Mutating a minibinder against a bacterial endonuclease

The target was an endonuclease from Gammaproteobacteria.

Target sequence: MNTIIKKEVPQKTWFVYIILGTDGNYYTGITTDVQRRWQEHCGANGKSLGAKYFRGRKPLQLVYVESQLNRSGATKRECQIKKLSKSHKQELIIQKLNQIAKFPSIKSIR

Starting minibinder sequence: NDKEIDEIVLLIIEIRNEVAEFWERNGGKPSERDKKRFIRRVMRRLRRKGLSERALRILEEHALAFVEGYKEANQ

Predicted starting complex, target first:
């Protein structure tokens, strides 16, 4: 009897994140590359690769990051976070599960 | 209250920037003594802002995590 050992291609880590805008509002998204996605939202190199939300709003800083095993988990978590009130999003930001400390090279936009 | 949470979020951003400067000043290799002195200096400043003890504890936890966190991820 052949035992099938499923060799999985390593899954990319997905991140759920929150960005504080200069207008005081929070944007939630997902990505596999937090730094790239941050730069896209900031309009790096004059390209409009960021979310439509940032047309007319400026990102101030990335304030929350959480890892997920796969895209499906990240999508579900993104949906949950988008439904939260502002104050509940802020509670996530201040809690230990926030992995933002693992991204110290990401700087606020002046 | 909501007003204090707004302030905590902004202070987390400020502390994150201060940690980046601290790492740069120490050539990416701060000693444990340097880290403790830095945290003590940050917390001394924060205590003067009239924040609650809960807010100060939260901010200290974030400052500690920022000082240690990126290094751990990049061993």
């Amino acid at each position: 009897m052949n035992t099938i050992i499923k060799k999985e291609v390593p899954q990319k880590t997905w991140f759920v994140y929150i960005i504080l805008g200069t207008d005081g509002n929070y944007y939630t998204g997902i990505t596999t590359d937090v730094q790239r996605r941050w730069q896209e939202h900031c309009g790096a190199n004059g390209k409009s690769l960021g979310a439509k939300y940032f047309r007319g709003r400026k990102p101030l800083q990335l304030v929350y990051v959480e890892s997920q095993l796969n895209r499906s988990g990240a999508t579900k978590r993104e949906c949950q976070i988008k439904k939260l009130s502002k104050s509940h999003k802020q509670e996530l930001i201040i809690q230990k599960l926030n992995q933002i400390a693992k991204f110290p090279s990401i700087k606020s936009i002046r | 209250n909501d007003k204090e949470i707004d302030e905590i979020v902004l202070l987390i951003i400020e502390i994150r920037n201060e940690v980046a400067e601290f790492w740069e000043r120490n050539g990416g290799k701060p000693s444990e003594r340097d880290k403790k002195r830095f945290i003590r200096r940050v917390m001394r400043r924060l205590r003067r802002k009239g924040l609650s003890e809960r807010a100060l504890r939260i901010l200290e936890e974030h400052a500690l995590a920022f000082v240690e966190g990126y290094k751990e991820a990049n061993q």

All structures and binding changes described here were predicted by computation, and none was measured.

Step 1 made the mutation Phe66Val in the binder's third helix, and predicted affinity fell. The phenylalanine had rested against the target's Ile100 and Ala101, whereas the smaller valine reached only Ala101. The binder's Ile12 and His62 also lost hold of target Ile94, and a new salt bridge from binder Glu24 to target Lys107 apparently could not compensate. The starting design remained the running best.

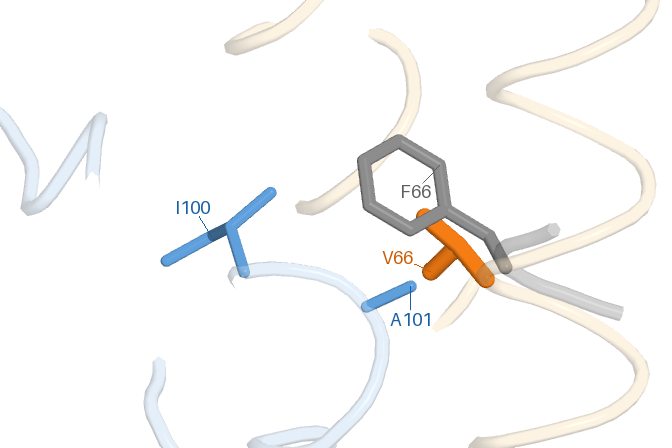
Phe66Val, with the old side chain in gray, the new one in orange, and target Ile100 and Ala101 in blue. Dashes in these pictures mark polar contacts in a single prediction; the discussion ignores those that don't recur across predictions.

Step 2 combined Ile13Met and Asn17Tyr in the first helix. Predicted affinity fell sharply, and the binder could no longer be placed reliably. Ile13 had nestled against target Gln61 and Val63, while Asn17 had only grazed target Ser108. Either losing the branched isoleucine or adding a bulky ring could have spoiled the fit.

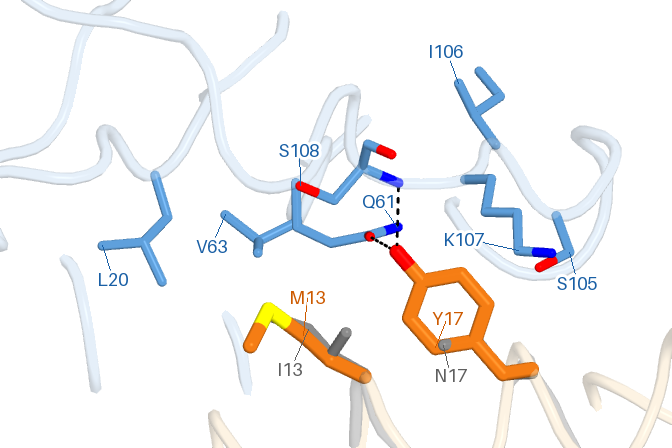
Ile13Met and Asn17Tyr near target Gln61, Val63 and Ser108.

In step 3, Phe66Val together with Tyr70Val lowered predicted affinity. The contacts with target Ile100 and Ile94 lost in step 1 disappeared again, and Val70 gave up the tyrosine's packing against target Pro104. Valines seemed too short to replace these third-helix rings.

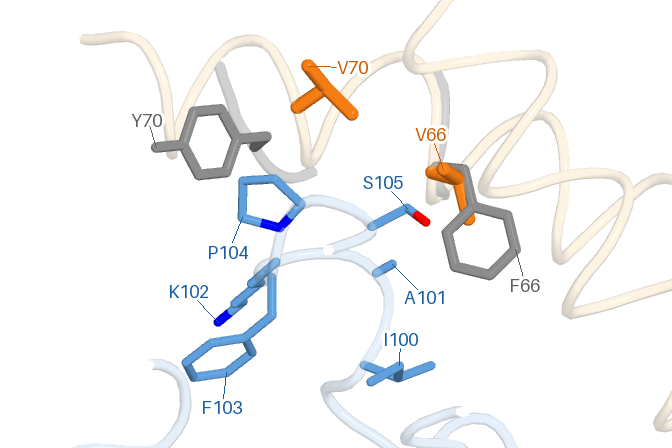
Phe66Val and Tyr70Val along the target stretch from Ile100 to Ser105.

Step 4 tried Phe66Met, which brought a large fall in predicted affinity. Like valine, methionine kept target Ala101 but lost Ile100, although binder Ile8 gained a contact with target Ile94. This suggested that the site needed the ring's shape as well as its hydrophobicity. The contacts did not explain why methionine fared worse than valine.

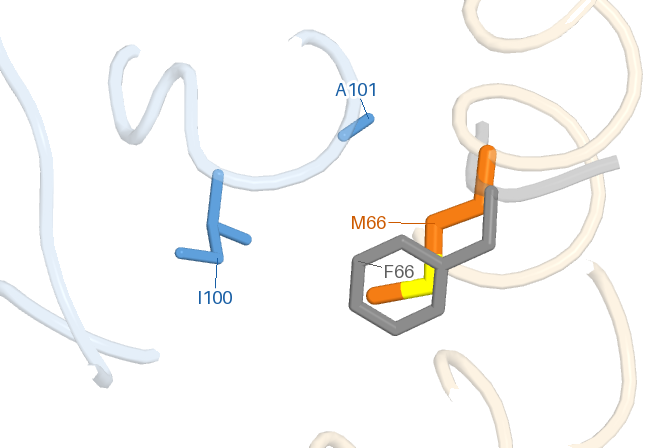
Phe66Met beside target Ile100 and Ala101.

With Asp2Glu in step 5, predicted affinity stayed about level, and the mutation was not kept. Asp2, at the start of the first helix, had merely brushed target Ser87, and glutamate found no lasting partner, so there was probably little to lose.

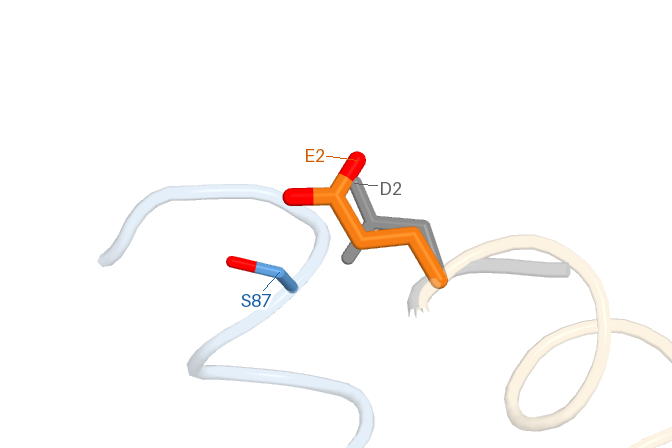
Asp2Glu near target Ser87.

Step 6 paired Arg16Ile in the first helix with Glu61Tyr in the third. Predicted affinity dropped steeply, leaving no trustworthy bound arrangement. Arg16 had hydrogen-bonded to the target backbone at Leu62 and Phe103 and leaned on Ile100, while Glu61 had hardly reached target Lys96. An isoleucine side chain cannot form those bonds, making it the likelier cause, though the mutations were not separated.

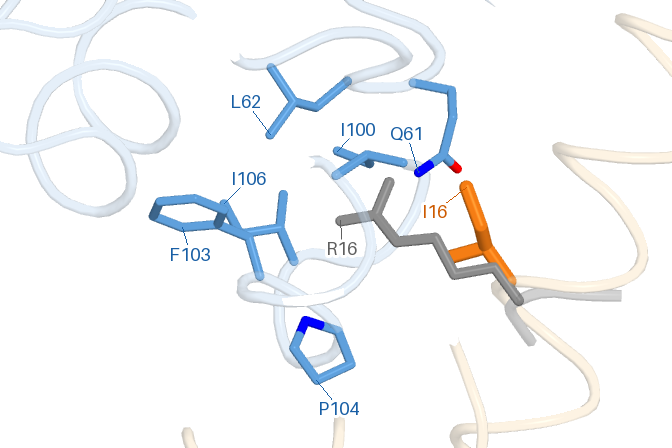
Arg16Ile among target Leu62, Ile100 and Phe103.

Step 7 introduced Ile5His, and predicted affinity fell heavily. Ile5, early in the first helix, had lain against target Gln90 and Glu91; with histidine, the binder's placement became uncertain. A polar ring may have been a poor match for the carbon-rich stems of those side chains.

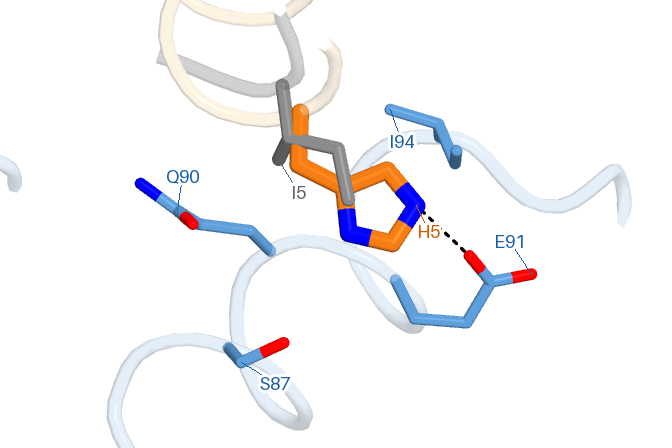
Ile5His beside target Ser87, Gln90, Glu91 and Ile94.

Asp6Glu, in step 8, left predicted affinity essentially unchanged and was set aside. The longer first-helix acid lost aspartate's hydrogen bond to target Gln90, while binder Ile8 settled against target Ile94. The two changes may have offset each other.

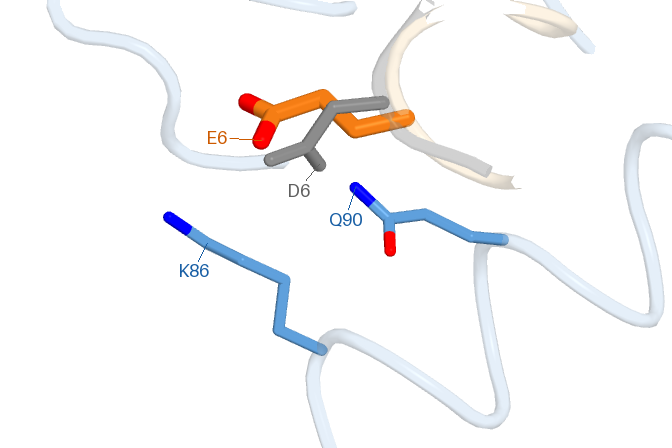
Asp6Glu with target Lys86 and Gln90.

Step 9 made Arg16His and Tyr70Phe, and predicted affinity declined. His16 retained the contact with target Ile100 and the backbone bond to Phe103, but lost the bond to Leu62. Phe70 still covered target Pro104, so histidine's shorter reach was the more plausible cause.

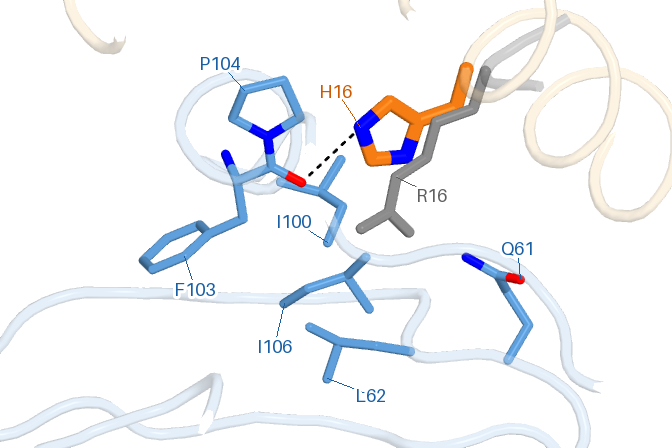
Arg16His with target Leu62, Ile100 and Phe103.

Step 10 combined Ile5Leu and Asn17Glu, and predicted affinity rose sharply. Leu5 lay against target Ser87 and Gln90, where isoleucine had met Gln90 and Glu91. Position 17 traded a faint contact with target Ser108 for one with Gln61. Leucine's different branching may have suited the target helix better, but neither mutation was tested alone, and these modest shifts did not fully explain the gain. Both were carried forward in the new running best.

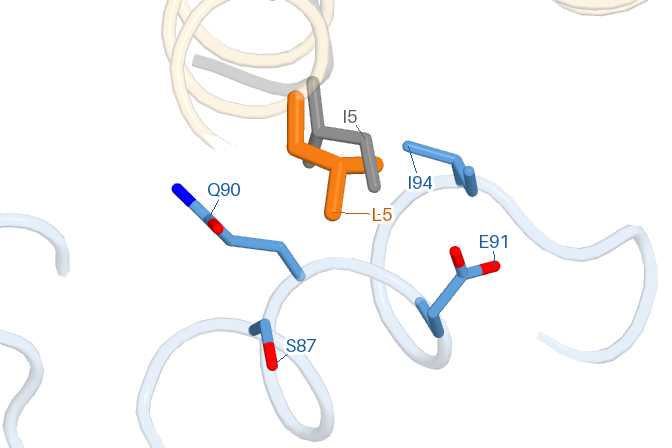
Ile5Leu beside target Ser87, Gln90, Glu91 and Ile94.

In step 11, Arg16Glu sent predicted affinity far down. In the running best, Arg16 lay on target Ile100 and bonded to the backbone of Phe103 and Pro104. Glutamate replaced all this with a hydrogen bond to target Gln61. Arginine can donate hydrogen bonds to backbone carbonyls and a carboxylate cannot, which probably accounted for the loss.

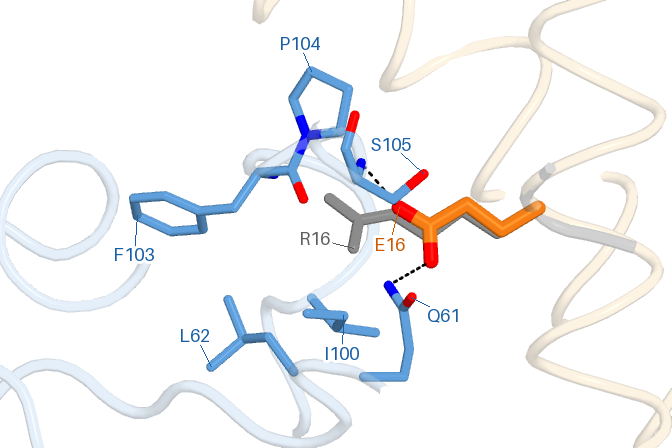
Arg16Glu among target Gln61, Ile100, Phe103 and Pro104.

Step 12 joined Arg16Tyr with Glu24Lys, also in the first helix, and a large fall in predicted affinity followed. Tyr16 bonded to the target's Phe103 backbone and touched Pro104, but lost the Pro104 hydrogen bond and the Ile100 packing. Position 24 had no stable partner with either charge, which pointed toward the loss of arginine.

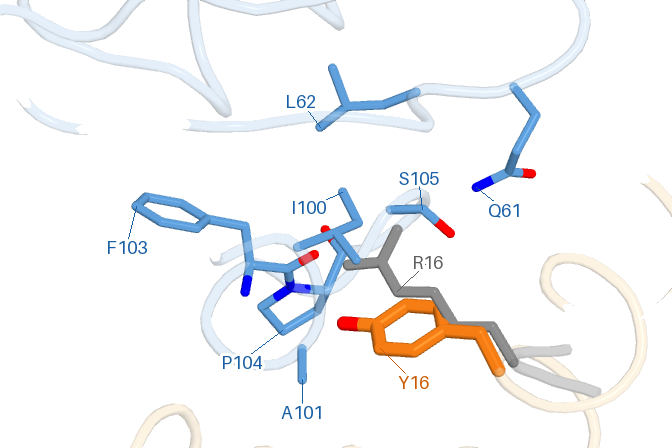
Arg16Tyr near target Ile100, Phe103 and Pro104.

Step 13 tested Glu24Gln, and predicted affinity hardly moved. Neither side chain engaged the target consistently, so the charge here seemed to matter little. The running best kept Glu24.

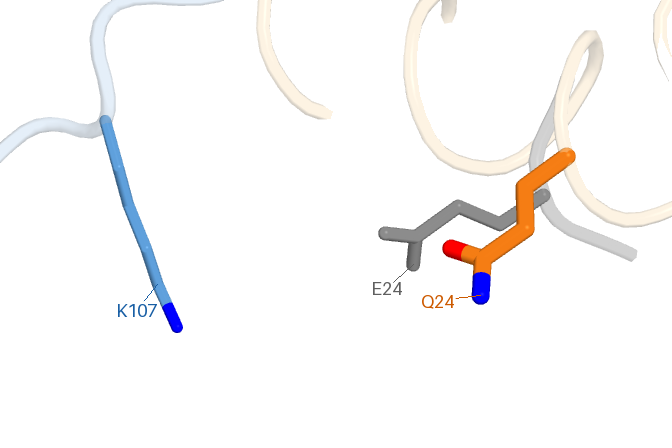
Glu24Gln with target Lys107.

Arg16Leu and Ala73Gln came together in step 14, and predicted affinity fell greatly. Leu16 made nonpolar contacts with target Ile100 and Ala101 but no backbone bonds. At the end of the third helix, Gln73 kept alanine's contact with target Lys102 and bonded to its backbone, but lost Phe103. Binder Glu17 also gained a contact with target Lys107. These additions apparently could not replace what arginine and alanine had supplied.

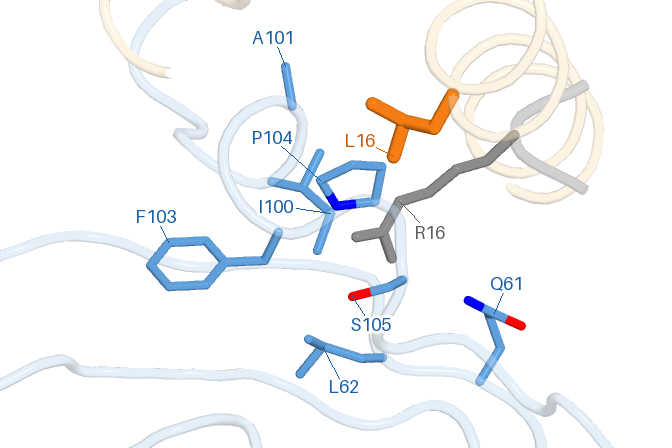
Arg16Leu near target Ile100, Ala101, Phe103 and Pro104.

Step 15 made His62Lys in the third helix, and predicted affinity rose. Lysine preserved histidine's packing against target Ile94 and added hydrogen bonds to the backbone of Ile93 and Gln95. Its long carbon chain and charged tip seemed well suited to lying across a hydrophobic residue and reaching carbonyls at a helix end. Binder Arg16 and Glu17 also gained bonds to the target backbone at Ile100 and Ser108, respectively. This design became the running best.

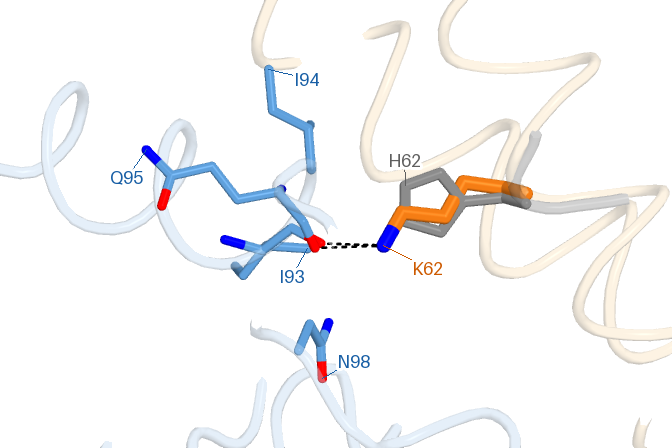
His62Lys with target Ile93, Ile94 and Gln95.

Step 16 paired Val9Ala with Glu61Lys; predicted affinity fell steeply, and no dependable binding geometry emerged. Val9, in the first helix, had fitted against target Gln90 and Ile93, whereas Glu61 only skimmed target Lys96. Alanine may have left a gap, or the new lysine may have repelled Lys96.

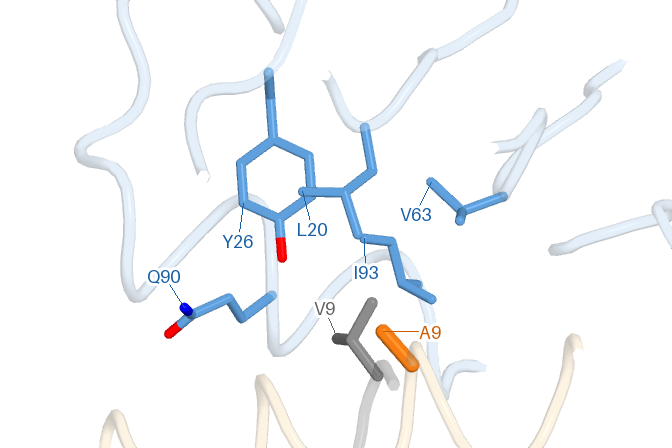
Val9Ala facing target Val63, Gln90 and Ile93.

After Lys62Arg in step 17, predicted affinity was about the same. Arginine exchanged lysine's contacts for a backbone bond to target Asn98, while binder Ile12 picked up target Ile94. Either long, positive side chain seemed able to find a backbone partner here, and Lys62 was retained.

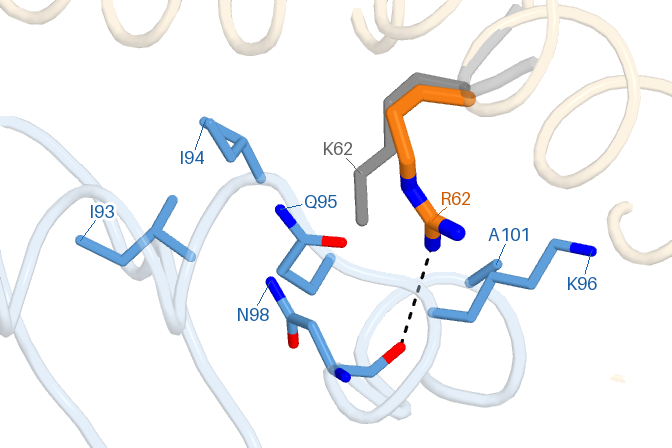
Lys62Arg among target Ile93, Ile94, Gln95 and Asn98.

Step 18 introduced Asp6Asn and Ile8Thr in the first helix, and predicted affinity fell sharply. In the running best, Asp6 formed a salt bridge with target Lys86 and a hydrogen bond with Gln90; neutral asparagine kept only the latter. Position 8 stayed at the fringe of target Ile94. Binder Leu5 and Ile12 gained packing, but Arg16 and Glu17 lost the bonds acquired in step 15, and Ala73 parted from target Lys102. The missing charge was a plausible cause, though threonine's weaker preference for helices could also have contributed.

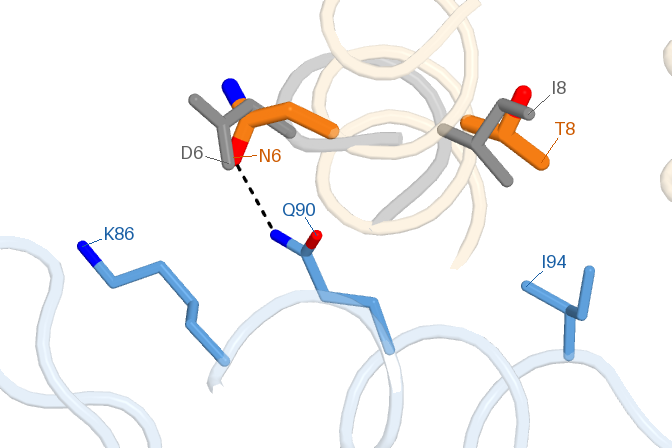
Asp6Asn and Ile8Thr with target Lys86, Gln90 and Ile94.

The best design overall was that of step 15, carrying Ile5Leu, Asn17Glu and His62Lys. Its predicted affinity was far above the starting design's, and its interface was modelled with confidence.

Final sequence: NDKELDEIVLLIIEIREEVAEFWERNGGKPSERDKKRFIRRVMRRLRRKGLSERALRILEEKALAFVEGYKEANQ

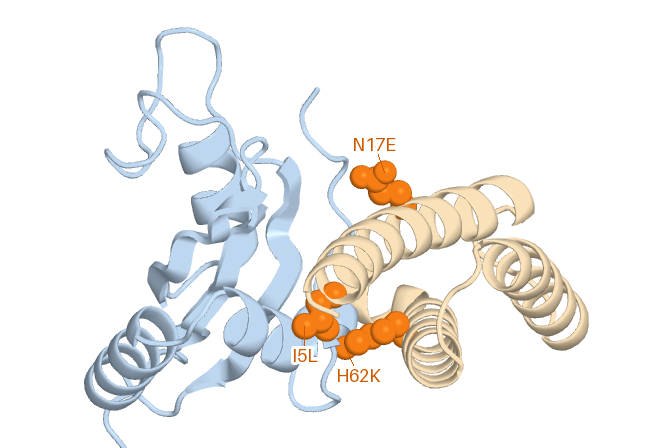
The final complex, with the target in pale blue, the binder in pale orange, and the side chains that differ from the start as orange spheres.

Against this target, the predictions favored hydrophobic packing combined with hydrogen bonds to exposed backbone. On the binder's first helix, that meant aliphatic side chains at positions 5, 9 and 13: leucine against target Ser87 and Gln90, valine against Gln90 and Ile93, and isoleucine against Gln61 and Val63. It also meant an acid at position 6 facing target Lys86 and, most consistently, arginine at 16 bonding to the target backbone at Ile100, Phe103 and Pro104. Glu17, which arrived with Leu5, bonded to target Ser108.

On the third helix, the predictions favored lysine or arginine at 62 to reach the target backbone, and phenylalanine at 66 over target Ile100 and Ala101. In support, binder Arg54 paired with target Glu91, binder Ile58 covered target Ile94, and binder Ala73 and Asn74 met the target from Lys102 to Ser105. Positions 2 and 24 tolerated conservative changes without benefit. The predictions argued against replacing Arg16, exchanging Phe66 for valine or methionine, or putting histidine at 5. Less certainly, because the mutations came in pairs, they also argued against shrinking Val9, replacing Ile13 or neutralizing Asp6.